User: The target is the ArnR1-like winged helix-turn-helix domain-containing protein from Sulfolobaceae.

Target sequence: MRVKRSNAEIVGDILEVIDKGYNKTSSLMKNANLSFTLTKKYVNMMISNGLVEEKDGEYRITSKGKRLLENLRKIRSLETELVTLLNSINEDLVNE

Starting binder: MSEEDAEEILARHPTKIVTIEMLPTVRRFMRIAAALIKTVREMLKGAGGEKRKKLKELERGLKRNYRNLKDLEEILEEDLAAEN

Predicted structure:
């Protein structure tokens, strides 16, 4: 069975989707690829823990949520860079 | 971590569970970068000309990547400590 998303991946996907402007439940669940029930479960937990806030039916990322999203983005960026460096080494080995 | 432990932590400390999940990934990337640095240094022993220039650029890039990963590891460890 292909692996389902981890807690970190789901929280990060929700933060990314809200940051992109999909900040109402219907658009959030569609763009994060989550059921309504799971969307409400994760979002409510993230609100109670200060990562997200809700005002007038719209979600916004708090400063705490932005820090977490920034760290997740840094991990992705450094991984991409490392993969690029690895591919460059492999090209040099093959061409030698 | 058991499923029950992760669900309990998520309910009370979503930043903590996400940080706990991120640290092993960062540490794995650090190990990969360190191994690649060793590989490039061995390749440098037999390299000259343009190949040597490319390998030195790769070594610099790998060292920078490793340093940035280590800095991120420290940030995540501080964030984890702050959640307790």
């Amino acid at each position: 069975m292909r692996v389902k998303r981890s807690n970190a991946e789901i929280v990060g996907d929700i933060l990314e989707v809200i940051d992109k402007g999909y900040n109402k439940t219907s658009s959030l669940m569609k763009n994060a690829n989550l059921s309504f029930t799971l969307t409400k479960k994760y979002v409510n937990m993230m609100i109670s823990n200060g990562l997200v806030e809700e005002k007038d039916g719209e979600y916004r990322i708090t400063s705490k949520g932005k820090r977490l999203l920034e760290n997740l983005r840094k991990i992705r960026s450094l991984e991409t860079e490392l993969v690029t460096l690895l591919n460059s080494i492999n090209e040099d080995l093959v061409n030698e | 971590m058991s499923e029950e432990d992760a669900e309990e932590i998520l309910a009370r400390h979503p930043t903590k569970i996400v940080t706990i999940e991120m640290l092993p990934t960062v540490r794995r990337f650090m190990r990969i970068a360190a191994a690649l640095i060793k590989t490039v240094r061995e390749m440098l022993k037999g390299a000259g000309g343009e190949k040597r220039k490319k390998l030195k650029e790769l070594e610099r890039g790998l060292k920078r990547n490793y340093r940035n990963l280590k800095d991120l590891e420290e940030i995540l460890e501080e964030d984890l400590a702050a959640e307790n």

Expert: Every structure and binding outcome here comes from computation, with nothing measured.

User: The first candidate swaps the binder's leucine 10 to valine and methionine 43 to leucine. Leu10 touches the target's Asn7, Tyr42 and Met45, and Met43 its Leu93. Would this be preferred over the starting design?

Expert: No, neither is predicted to bind better, so the start remains the incumbent. The shorter Val10 loses only Tyr42, apparently a dispensable contact, and Leu43 still covers Leu93.

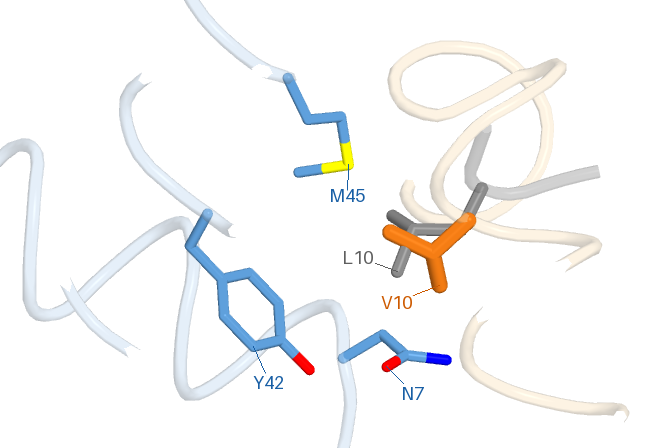
Leucine 10 to valine near target Asn7, Tyr42 and Met45, with the old side chain gray, the new orange and target residues blue. Each close-up shows one of several predicted models, with close polar atoms joined by dashes; the text follows the consensus of the predictions, so the two can differ.

User: Would you expect aspartate 79 to glutamate and glutamate 83 to aspartate to loosen the hold? They form salt bridges with the target's Arg67 and Lys64 respectively, and Asp79 hydrogen-bonds to its Asn71.

Expert: No, the predicted hold is unchanged. Glu79 only grazes its partners and Asp83 has no lasting contact, so these bridges seem to contribute little.

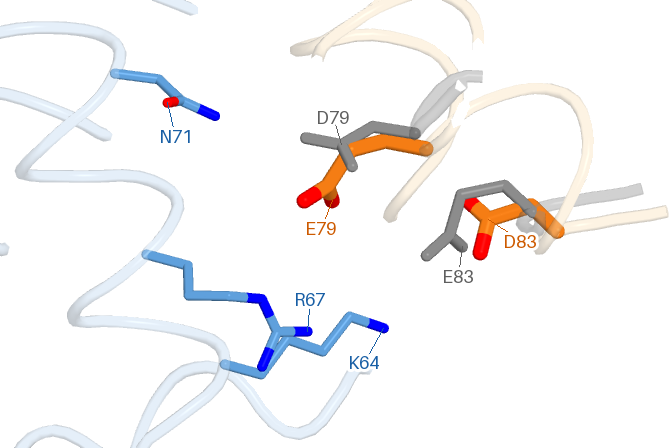
Aspartate 79 to glutamate and glutamate 83 to aspartate, near target Lys64, Arg67 and Asn71.

User: Do proline 14 to leucine and leucine 69 to phenylalanine make a stronger binder? Pro14, in the first helix, meets the target's Met45, Asn49 and Leu51; Leu69, in the second, meets its Leu78.

Expert: Yes, far stronger by prediction, and this becomes the incumbent. Leu14 packs against the target's Val11, Met45 and Met46, and both its backbone and the binder's Thr15 hydrogen-bond to Asn49. Phe69 simply keeps Leu78. Leucine plausibly fills a hydrophobic patch better than proline, though the swaps share the result.

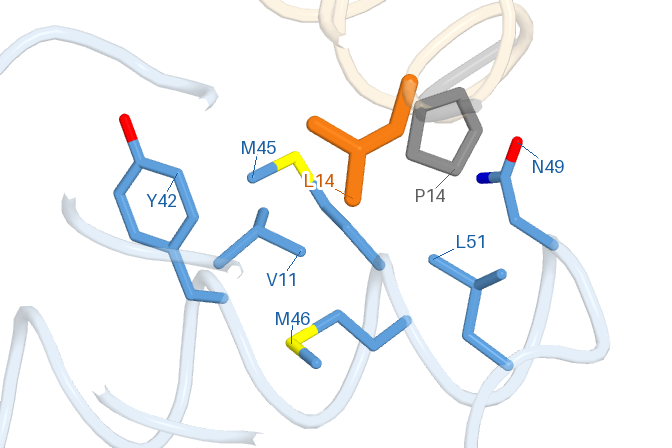
Proline 14 to leucine near target Val11, Met45, Met46 and Asn49.

User: With phenylalanine 29 to histidine and phenylalanine 69 to leucine, is binding less or more avid? Phe29 lies against the target's Glu79 and Leu82, Phe69 against its Leu78.

Expert: About equally avid in the models. Both replacements keep those contacts. Since Leu69 returns without evident cost, position 14 probably drove the previous gain.

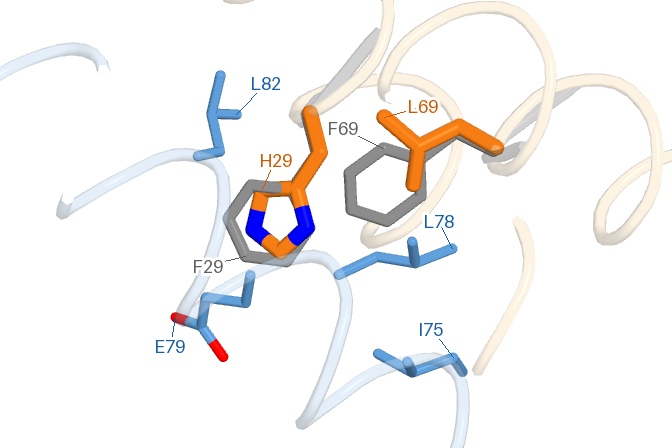
Phenylalanine 29 to histidine and phenylalanine 69 to leucine, near target Leu78, Glu79 and Leu82.

User: Are proline 24 to glycine and phenylalanine 29 to serine likely to strengthen binding? Pro24 has no regular target contact, while Phe29 still meets the target's Glu79 and Leu82.

Expert: Yes, binding is predicted to improve, and both swaps join the incumbent. Gly24 stays clear and Ser29 hardly reaches the target, but the binder's Met22 gains the target's Leu68 and Asn71, and Phe69 gains its Glu79. Removing a rigid proline and a bulky ring may let the helices settle, but their effects cannot be separated.

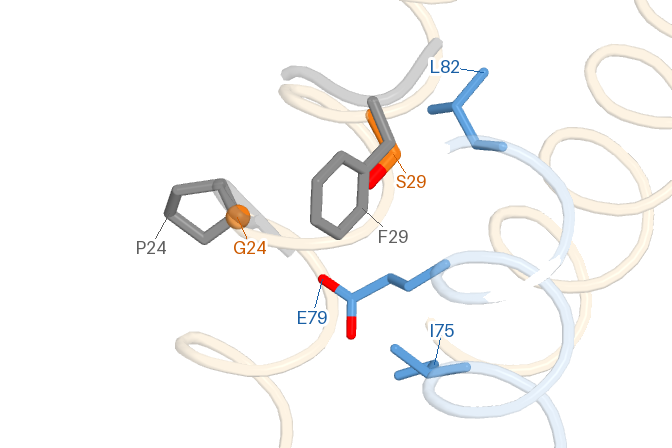
Phenylalanine 29 to serine and proline 24 to glycine, with target Ile75, Glu79 and Leu82.

User: Do leucine 14 to tryptophan and asparagine 68 to tryptophan reduce binding? Leu14 sits on the target's Val11, Met45 and Met46, and Asn68 on its Leu78.

Expert: Yes, they reduce predicted binding. Trp68 keeps Leu78 and Trp14 reaches the target's Tyr42, but position 14 loses its backbone bond to Asn49. The binder's Glu7, Ala11 and Thr15 also lose the target's Lys41, Met45 and Lys64 respectively. Trp14 may be bulky enough to displace its neighbors.

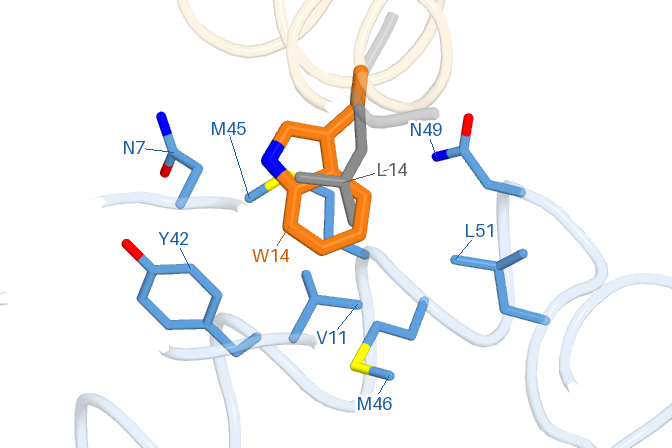
Leucine 14 to tryptophan near target Val11, Tyr42, Met45, Met46 and Asn49.

User: Would leucine 14 to valine with asparagine 65 to tyrosine be preferred? Leu14 covers that same patch; Asn65 hydrogen-bonds to the target's Glu81 and Leu78 backbone and touches its Leu82.

Expert: No, the incumbent is predicted to bind better. Val14 falls short of Val11 and Met46, while Tyr65 keeps its neighbors but loses both hydrogen bonds. Binder packing on the target's Leu82 and Ile89 also thins. Either swap could be responsible.

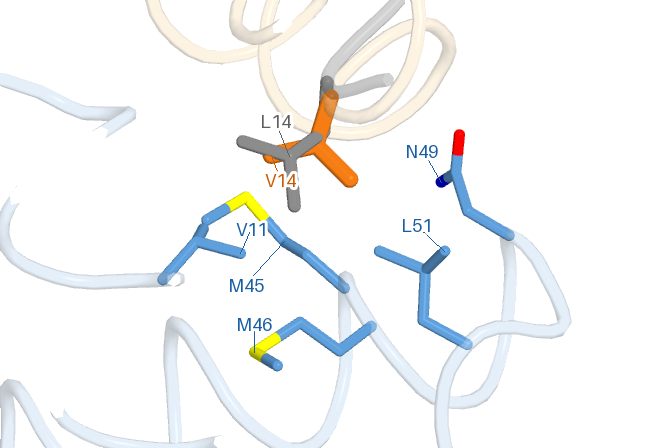
Leucine 14 to valine near target Val11, Met45, Met46 and Asn49.

User: Should threonine 19 to leucine and phenylalanine 69 to leucine loosen the hold? Thr19 brushes the target's Leu68; Phe69 touches its Leu78 and Glu79.

Expert: No, the modelled hold is much the same. Leu19 packs against Leu68, and Leu69 retains only Leu78. The ring again looks optional.

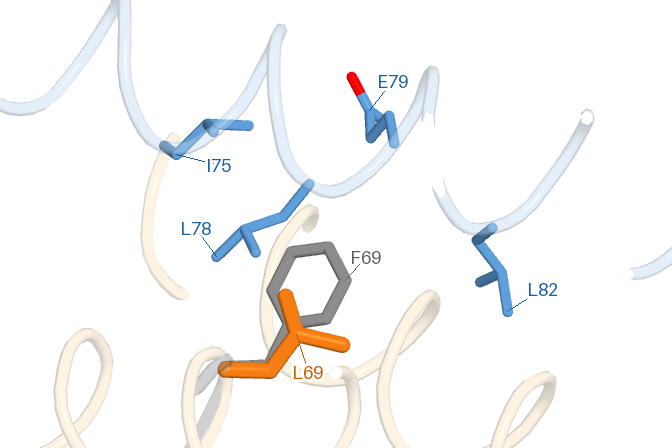
Phenylalanine 69 to leucine near target Leu78 and Glu79.

User: Do threonine 39 to isoleucine and methionine 43 to leucine give a stronger binder? Thr39 makes no persistent contact, and Met43 meets the target's Leu93.

Expert: No, the prediction is equivalent. Ile39 stays off the target and Leu43 keeps Leu93, which seems to accept either hydrophobic partner.

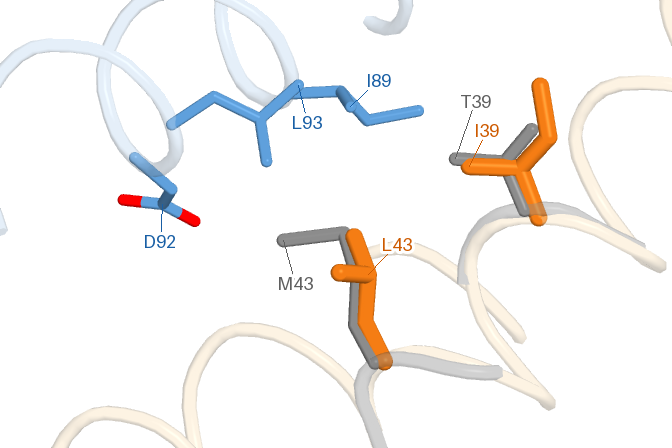
Methionine 43 to leucine and threonine 39 to isoleucine, with target Ile89, Asp92 and Leu93.

User: Is binding less or more avid with methionine 1 to proline and serine 29 to asparagine? Met1 is off the interface; Ser29 skims the target's Glu79 and Leu82.

Expert: Equally avid, as computed. Pro1 remains uninvolved. Asn29 hydrogen-bonds to Glu79 and contacts Leu82, but that bond may merely replace one to water.

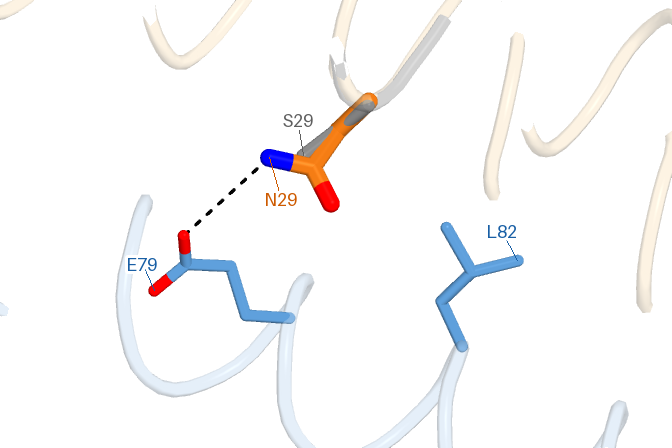
Serine 29 to asparagine near target Glu79 and Leu82.

User: Are leucine 36 to tryptophan and asparagine 68 to isoleucine likely to strengthen binding? Leu36 rests on the target's Leu86 and Ile89, Asn68 on its Leu78.

Expert: No, they are predicted to be neutral. Both keep the same partners, so the added hydrophobic bulk apparently finds little more to cover.

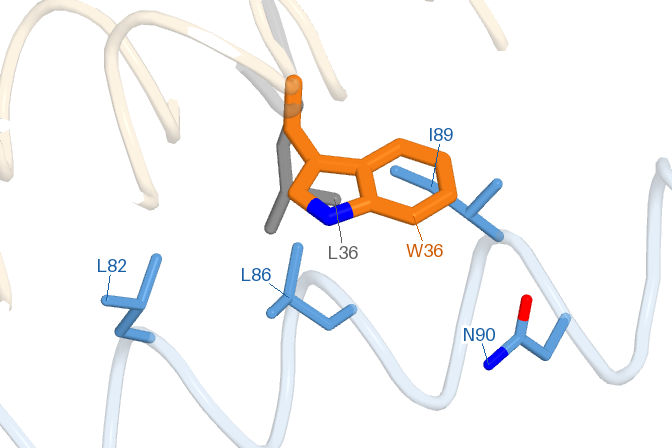
Leucine 36 to tryptophan near target Leu86 and Ile89.

User: Do glutamate 7 to glutamine and lysine 54 to glutamate reduce binding? Glu7 forms a salt bridge with the target's Lys41, and Lys54 grazes its Asp92.

Expert: No, predicted binding holds. Gln7 hydrogen-bonds to Lys41, while Glu54 puts a like charge beside Asp92. Water may soften both charge changes.

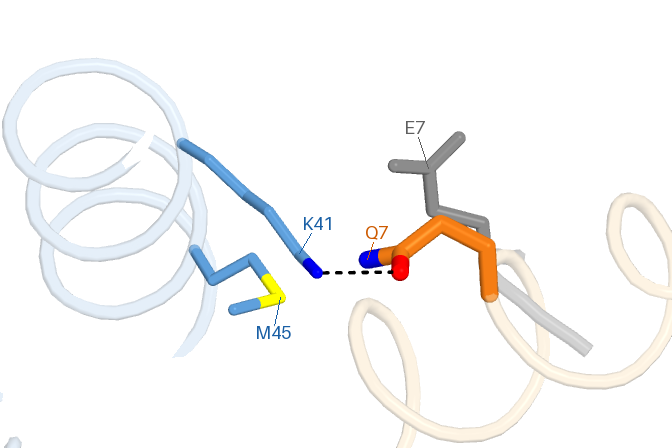
Glutamate 7 to glutamine near target Lys41 and Met45.

User: Would lysine 54 to isoleucine with leucine 76 to methionine be preferred? Lys54 scarcely meets the target's Asp92, and Leu76 touches its Asn71.

Expert: No, the predictions favor neither design. Ile54 remains marginal, and Met76 adds the target's Ile75, perhaps too small a gain to matter.

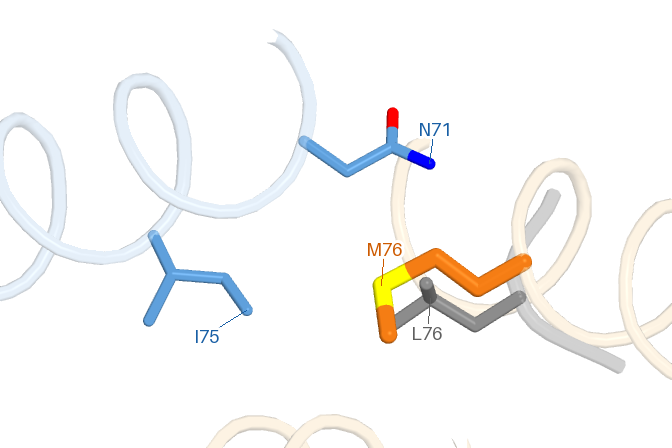
Leucine 76 to methionine near target Asn71 and Ile75.

User: Would you expect methionine 22 to serine and alanine 33 to valine to loosen the hold? Met22 spans the target's Leu68, Asn71, Leu72 and Ile75; Ala33 brushes its Leu82.

Expert: No, the computed hold is unchanged. Ser22 gives up most of that packing, while Val33 settles against Leu82. Compensation is possible, but the contacts don't clearly explain this tolerance.

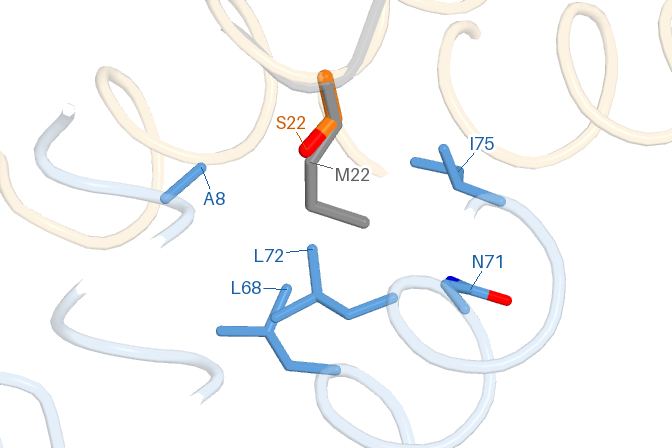
Methionine 22 to serine near target Leu68, Asn71, Leu72 and Ile75.

User: Do leucine 14 to proline and leucine 72 to tyrosine make a stronger binder? Leu14 covers the target's Val11, Met45 and Met46; the binder's Leu72 meets target Asn71, Lys74 and Ile75.

Expert: No, it is predicted to be far weaker. Pro14 touches only the target's Asn49, the backbone bonds from binder positions 11, 14 and 15 to that residue disappear, and Tyr72 loses Ile75. This mirrors the earlier gain with leucine, implicating proline, although tyrosine may contribute.

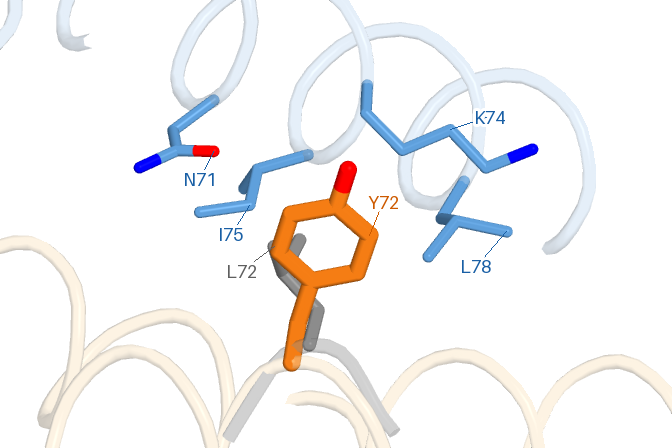
Leucine 72 to tyrosine near target Asn71, Lys74 and Ile75.

User: Is binding less or more avid with glutamate 7 to tyrosine and aspartate 79 to asparagine? Glu7 pairs with the target's Lys41, Asp79 with its Arg67 and Asn71.

Expert: Equally avid by prediction. Tyr7 lies against Lys41 and the target's Met45, and Asn79 only brushes Asn71. Again the salt bridges seem expendable.

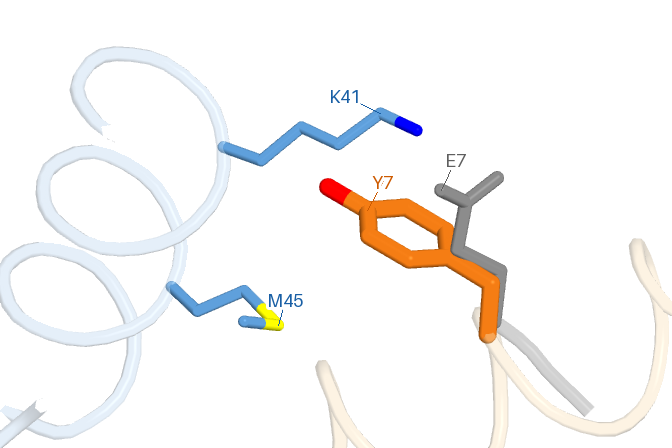
Glutamate 7 to tyrosine near target Lys41 and Met45.

User: Which design comes out best, and what does this target want?

Expert: The best carries proline 14 to leucine, proline 24 to glycine, phenylalanine 29 to serine and leucine 69 to phenylalanine. It is predicted to bind far better than the start, with a confidently modelled interface.

Final binder: MSEEDAEEILARHLTKIVTIEMLGTVRRSMRIAAALIKTVREMLKGAGGEKRKKLKELERGLKRNYRNFKDLEEILEEDLAAEN

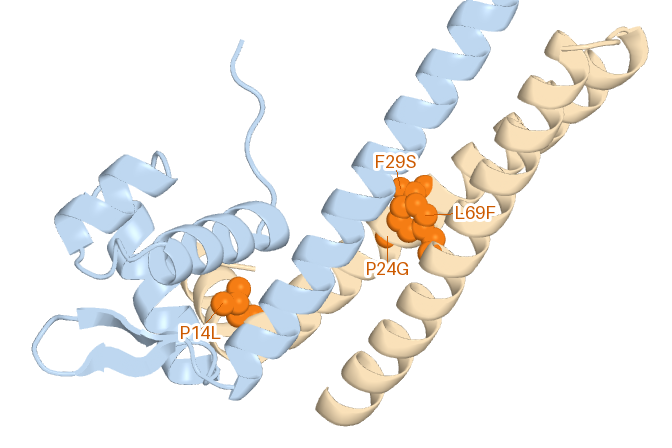
The final complex, with the target pale blue, the binder pale orange and side chains that differ from the start as orange spheres.

The predictions most clearly favor leucine at binder position 14, against the target's Val11, Met45 and Met46, with nearby backbone hydrogen-bonded to its Asn49. Candidates placing proline, valine or tryptophan there fare worse, though each carries a second swap.

Elsewhere, hydrophobic binder residues such as Val18, Val26, Ile32, Leu36, Val40, Leu58, Leu62 and Leu72 cover the target's nonpolar stripe from Leu68 to Ile89, while Glu21 and Asn65 supply hydrogen bonds. Most of these are never varied, so their importance is inferred. The models favor Gly24 together with a small polar residue at 29, and accept leucine or phenylalanine at 69.

Salt bridges from binder positions 7, 79 and 83 appear optional, and extra bulk at 36 or 68 brings no predicted gain. Tyrosine at 65 or 72 occurs only in designs predicted to be weaker, so the models favor keeping asparagine and leucine there.